User: The target is a bacterial demethylmenaquinone methyltransferase, and the binder is a 71-residue minibinder. What is the site like?

Target: MKQPFDTLANEYDSWYESPRGGNIFEAELKCLRRLCPDCRGRWLEVGVGTGRFASRMGIGEGLDPSPAMLALAAARGIKTYTGSAEELPFEADSFDGILIAFTLCFIAGSQKALAEAARVLKPGGRLLVGLVPAESPWGKHYQQKKENGHPIYSRADFLTVEKTVEMAEKGGFSLQKSASALFCPPRQAELAADDVRPGISKQAGFAAIMFVKPA

Starting binder: METERERLERADRVARELVRLISEDGDGFSPLFMKGVFELAEEAVALAYRGEDEKLREVIEAFERAMREGN

Model: It is largely helical and rich in aromatic residues. The second of the binder's three helices lies against target Leu8, Tyr12, Trp15, Phe102, Phe106 and Ile152, with charged target residues Glu11, Arg20 and Arg155 nearby. All structures and binding changes here are computed, with no measurement to confirm them.

User: In the first step, does mutating the binder with A46R+V59T sacrifice binding strength?

Model: No, predicted strength is preserved. Binder Arg46 only grazes target Phe5, as alanine does, and position 59 has no lasting target contact either way. The starting design remains the current lead, which only an improvement replaces.

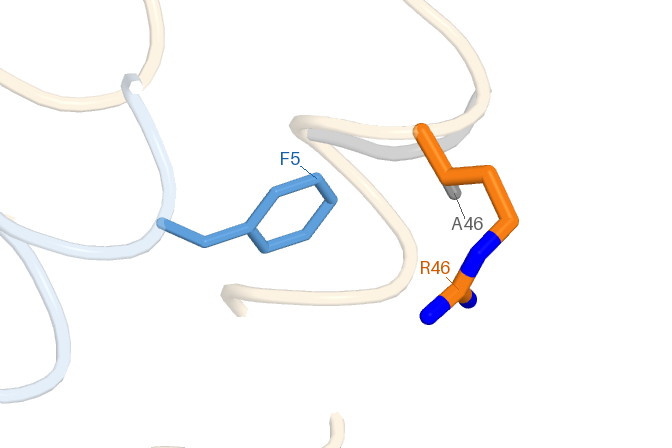
A46R beside target Phe5, with the old side chain gray, the new one orange and target residues blue. These views use one predicted model apiece and draw its polar contacts as dashes; a bond that most other predictions lack is treated as absent in the text.

User: Would A11N+E69Q make binding worse or better?

Model: Worse, by prediction. In the current lead, binder Ala11 rests on target Pro4 and binder Glu69 on target His150. The variant cannot be placed reliably, so contacts cannot explain the decline.

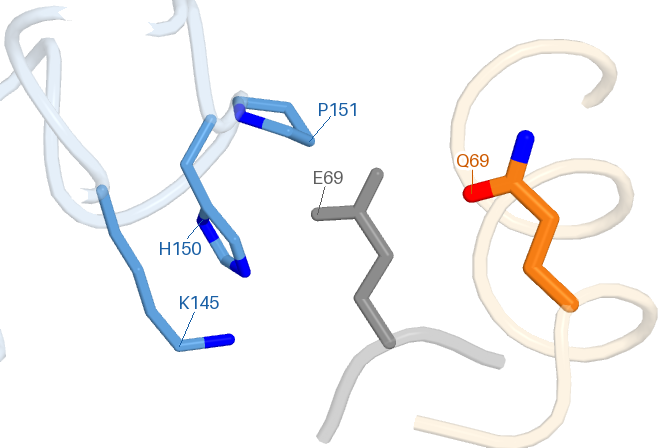
E69Q, overlaid on the earlier design's pose, near target Lys145, His150 and Pro151.

User: How does E39H rank against the current lead?

Model: Level in predicted binding, so it is not kept. Binder Glu39 just brushes target Phe106, and histidine finds no steady partner, suggesting that this position contributes little.

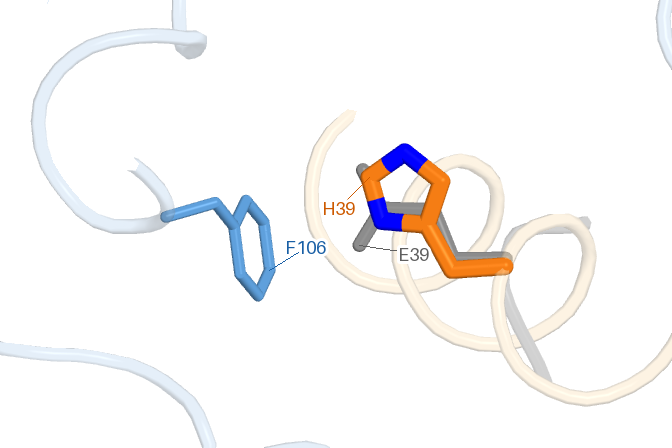
E39H beside target Phe106.

User: Does L32F+E42V tend to improve or spoil binding?

Model: Neither, as modelled, and the current lead stays. Binder Leu32 sits among target Phe102, Phe106, Tyr142 and Phe158, and the larger phenylalanine also reaches Cys105, Val132 and Tyr153. Binder Val42 trades glutamate's hydrogen bond to target Ser66 for nonpolar packing, while binder Glu43 loses its salt bridge to target Arg155. Gains and losses may cancel.

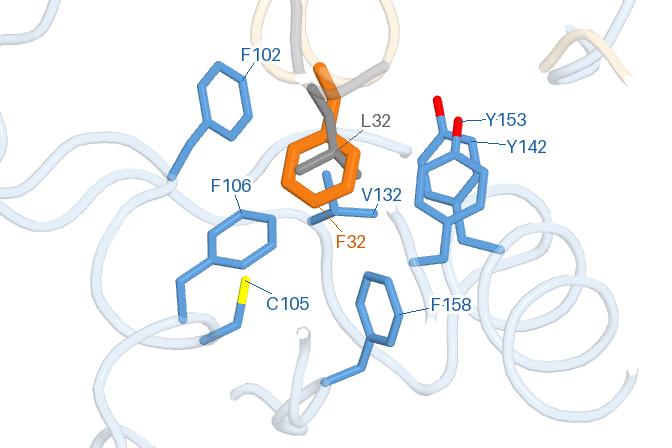
L32F among target Phe102, Phe106, Tyr142, Tyr153 and Phe158.

User: Does K35L damage the interface?

Model: No, it is predicted to benefit binding, and it joins the current lead. Both lysine and leucine lie against target Phe106. Leucine probably suits that aromatic surface because it covers the ring without bringing a charge into nonpolar surroundings.

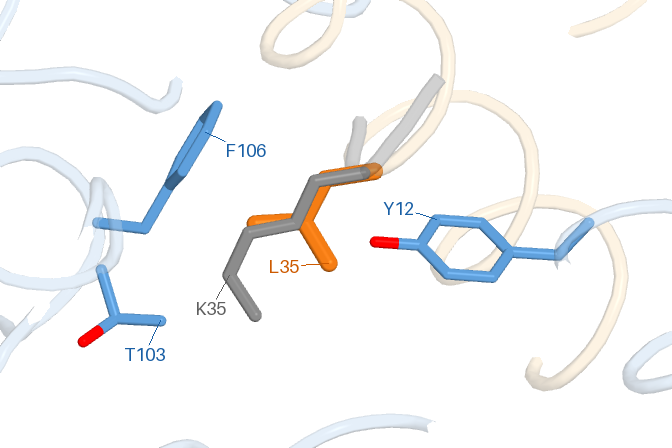
K35L with target Tyr12, Thr103 and Phe106.

User: Does L40P+A46T sacrifice binding strength?

Model: Yes, predicted strength falls sharply. Binder Leu40 touches target Ile152 and Arg155, whereas proline keeps only Arg155, and binder Thr46 has less contact with target Phe5 than alanine now does. Proline lacks the backbone hydrogen that a mid-helix position needs, making it the likelier cause, though this step does not isolate it.

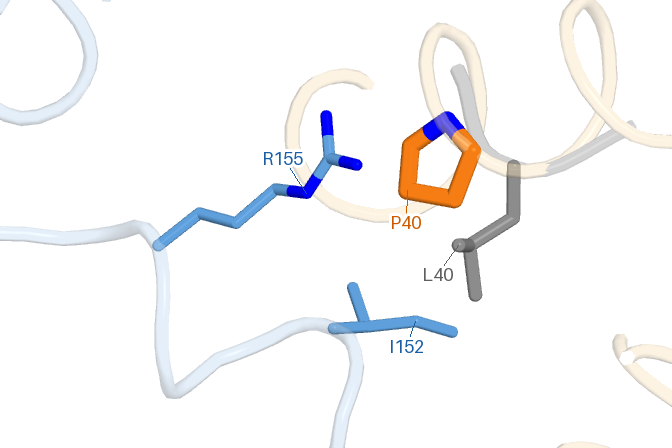
L40P beside target Ile152 and Arg155.

User: Would L32V+M34I make binding worse or better?

Model: Neither, by prediction, so both are left behind. Binder Val32 keeps target Phe106 and Tyr142 while exchanging Phe102 and Val132 for Tyr153 and Phe158. Binder Ile34 meets target Tyr12 and Trp15, as methionine does. The aromatic pocket seems to accept a smaller hydrophobic occupant.

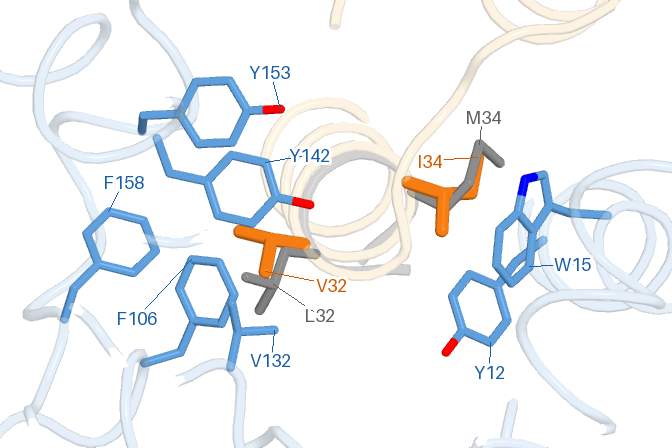
L32V+M34I with target Tyr12, Trp15, Phe106 and Tyr142.

User: Where does S30W rank against the current lead?

Model: Far below it in predicted binding. Ser30, in the binder loop before helix 2, hydrogen-bonds to target Tyr142. Tryptophan gives up that bond and leans on target Arg20 and Ile24, while the binder's tail loses backbone hydrogen bonds to target His141 and His150. The bulky ring apparently cannot replace these polar links.

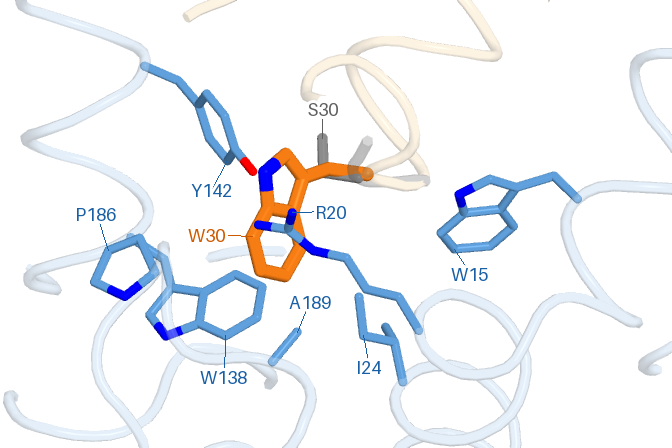
S30W among target Arg20, Ile24, Trp138 and Tyr142.

User: Does L32T tend to improve or spoil binding?

Model: It is expected to spoil it. Threonine touches only target Phe106 and Phe158, losing leucine's contacts with Phe102, Val132 and Tyr142. Since similarly sized valine is tolerated, the likely problem is a hydroxyl in a nonpolar pocket.

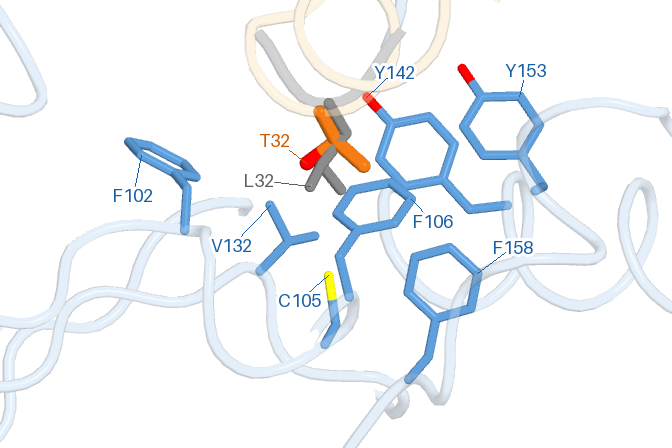
L32T among target Phe102, Phe106, Val132, Tyr142 and Phe158.

User: Does M34I alone damage the interface?

Model: No, predicted binding holds, though the current lead keeps methionine. Either side chain rests against target Tyr12 and Trp15, so these rings seem to accept both hydrophobic shapes.

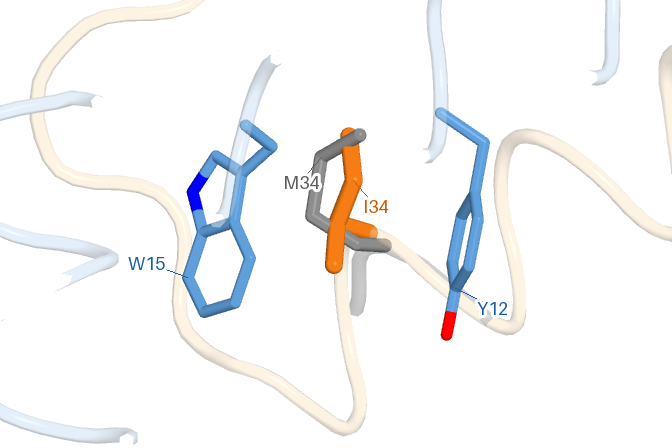
M34I beside target Tyr12 and Trp15.

User: Does P31Y+V45I sacrifice binding strength?

Model: Yes, computed strength drops. Binder Pro31, at the start of helix 2, nestles against target Trp15, Ile24 and Phe102. Tyrosine leaves Ile24, reaches target Tyr16 and Phe53, and hydrogen-bonds to Tyr12, while binder Ile45 adds target Pro4. Other binder contacts with target Phe5, Leu8 and Trp15 disappear, so the added bulk at either position may shift the fit.

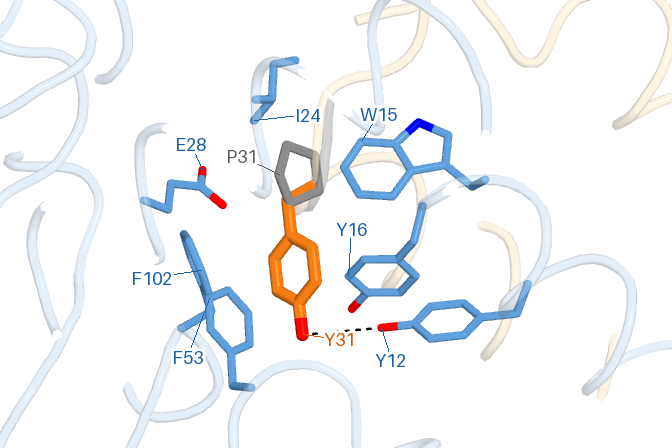
P31Y among target Tyr12, Trp15, Tyr16, Ile24, Phe53 and Phe102.

User: Would I22K+E42V make binding worse or better?

Model: Worse, as modelled. In binder helix 1, Ile22 lies against target Glu11, but lysine meets target Trp15 instead of forming a salt bridge. Binder Val42 again lacks the hydrogen bond to target Ser66. E42V is tolerated alongside L32F, which casts suspicion on the lysine without settling the matter.

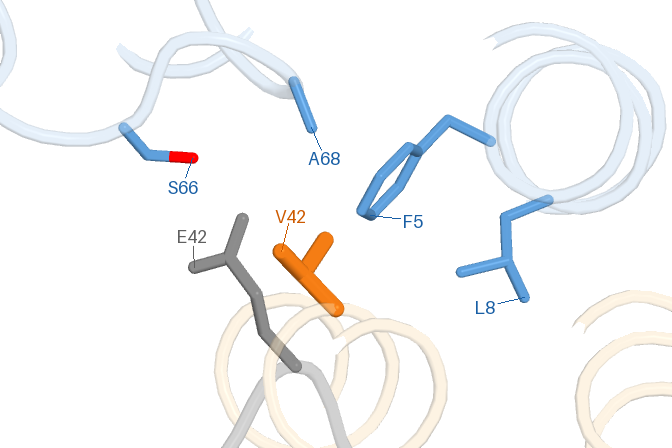
E42V near target Phe5, Leu8, Ser66 and Ala68.

User: How does A11W+L40W rank against the current lead?

Model: Far below it in predicted binding. Binder Ala11 ordinarily meets target Pro4, and binder Leu40 meets target Ile152 and Arg155. Tryptophan may be too large at either spot, but the variant has no trustworthy bound structure to show this.

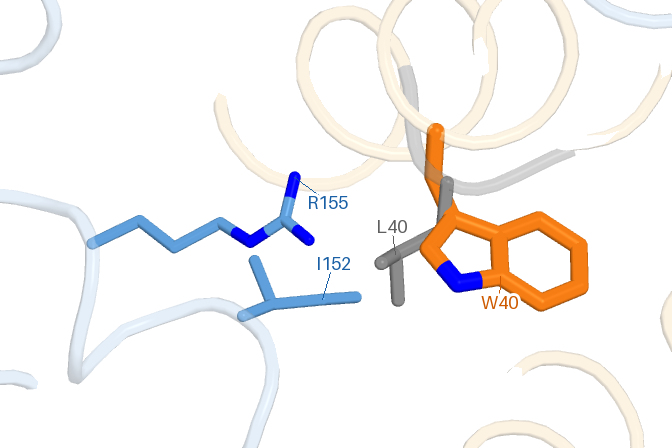
L40W, overlaid on the earlier design's pose, beside target Ile152 and Arg155.

User: Does L35A+E42Y tend to improve or spoil binding?

Model: It is predicted to spoil it badly. Binder Ala35 loses leucine's contact with target Phe106 and only skims Tyr12. Binder Tyr42 still touches target Phe5 and Ser66, but without the hydrogen bond. Uncovering Phe106 plausibly matters, although both mutations may contribute.

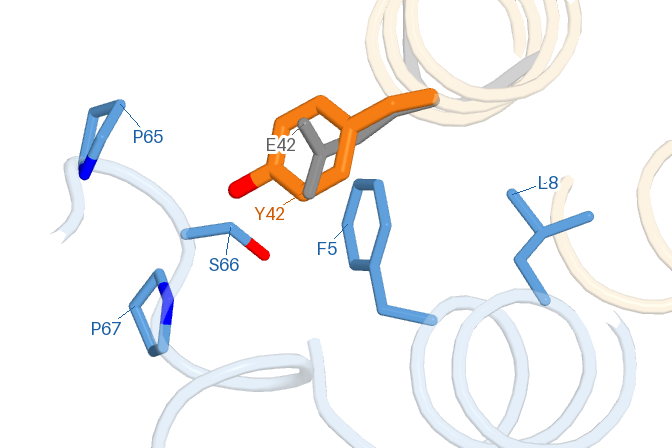
E42Y near target Phe5, Leu8 and Ser66.

User: Does G28D+N71M damage the interface?

Model: No, predicted binding benefits, and both enter the current lead. Binder Gly28 scarcely reaches target Arg20, whereas aspartate forms a salt bridge with it, despite the like charge of target Glu190 nearby. At the binder's tail, Met71 gives up hydrogen bonds to target Tyr153 and Arg187 but settles against Ile24, Trp138 and Tyr142. The charge pair, the nonpolar packing or both could explain the gain.

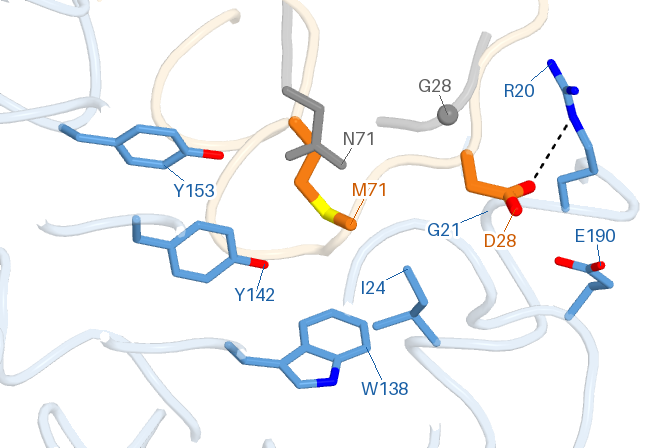
G28D+N71M with target Arg20, Ile24, Trp138, Tyr142 and Glu190.

User: Does S23H+F33M sacrifice binding strength?

Model: No, predicted strength improves, and this becomes the current lead. Binder Ser23 hardly reaches target Glu11, while the longer histidine lies against it and makes a hydrogen bond. Flexible binder Met33 keeps phenylalanine's contacts with target His150 and Ile152 and adds Tyr153. The binder's loop backbone also gains hydrogen bonds to target Trp15 and Gly21. Neither mutation can be credited alone.

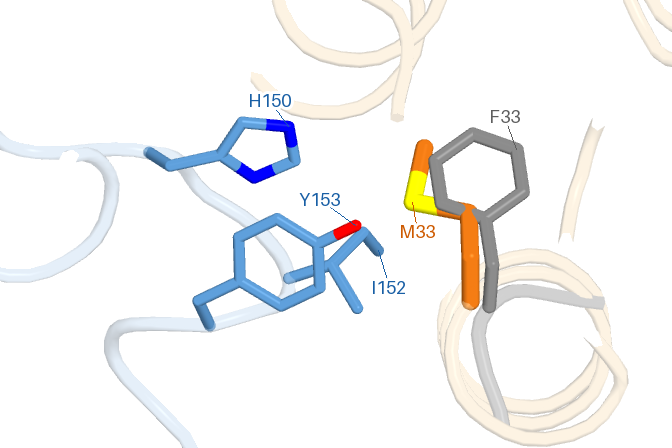
F33M beside target His150, Ile152 and Tyr153.

User: Which design is best overall?

Model: The one carrying S23H+G28D+F33M+K35L+N71M, which has a confidently modelled interface and is predicted to bind far better than the start.

Final binder: METERERLERADRVARELVRLIHEDGDDFSPLMMLGVFELAEEAVALAYRGEDEKLREVIEAFERAMREGM

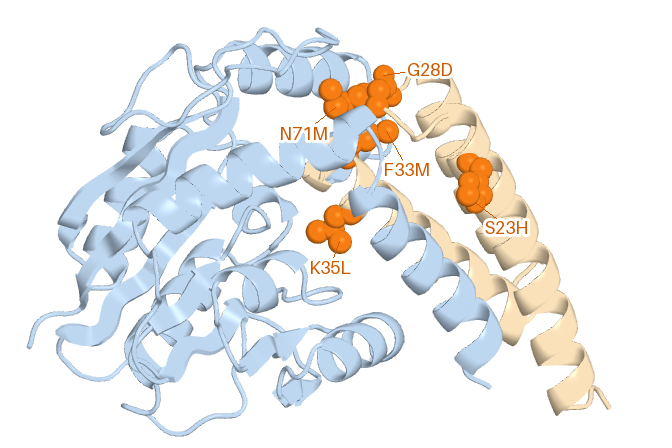
The final complex, with the target pale blue, the binder pale orange and side chains that differ from the start as orange spheres.

User: What does this target want from a binder?

Model: The predictions favor a hydrophobic helix against the target's aromatic residues, built on binder Pro31, Leu32, Met34, Leu35 and Phe38, the last supported by contacts alone. Position 35 prefers leucine to lysine, position 32 tolerates nonpolar side chains of several sizes, and position 34 takes methionine or isoleucine.

Around that core, they favor binder Ser30 bonding to target Tyr142, and designs that pair binder Asp28 with target Arg20 and binder His23 with target Glu11, together with methionines at binder positions 33 and 71. Binder Glu42 keeps its bond to target Ser66, and no variant replacing it comes out ahead.

They disfavor threonine at binder position 32 and tryptophan at 30. With less certainty, because the mutations come in pairs, they also argue against proline at 40, alanine at 35, lysine at 22 and large aromatics at 11, 31 or 40.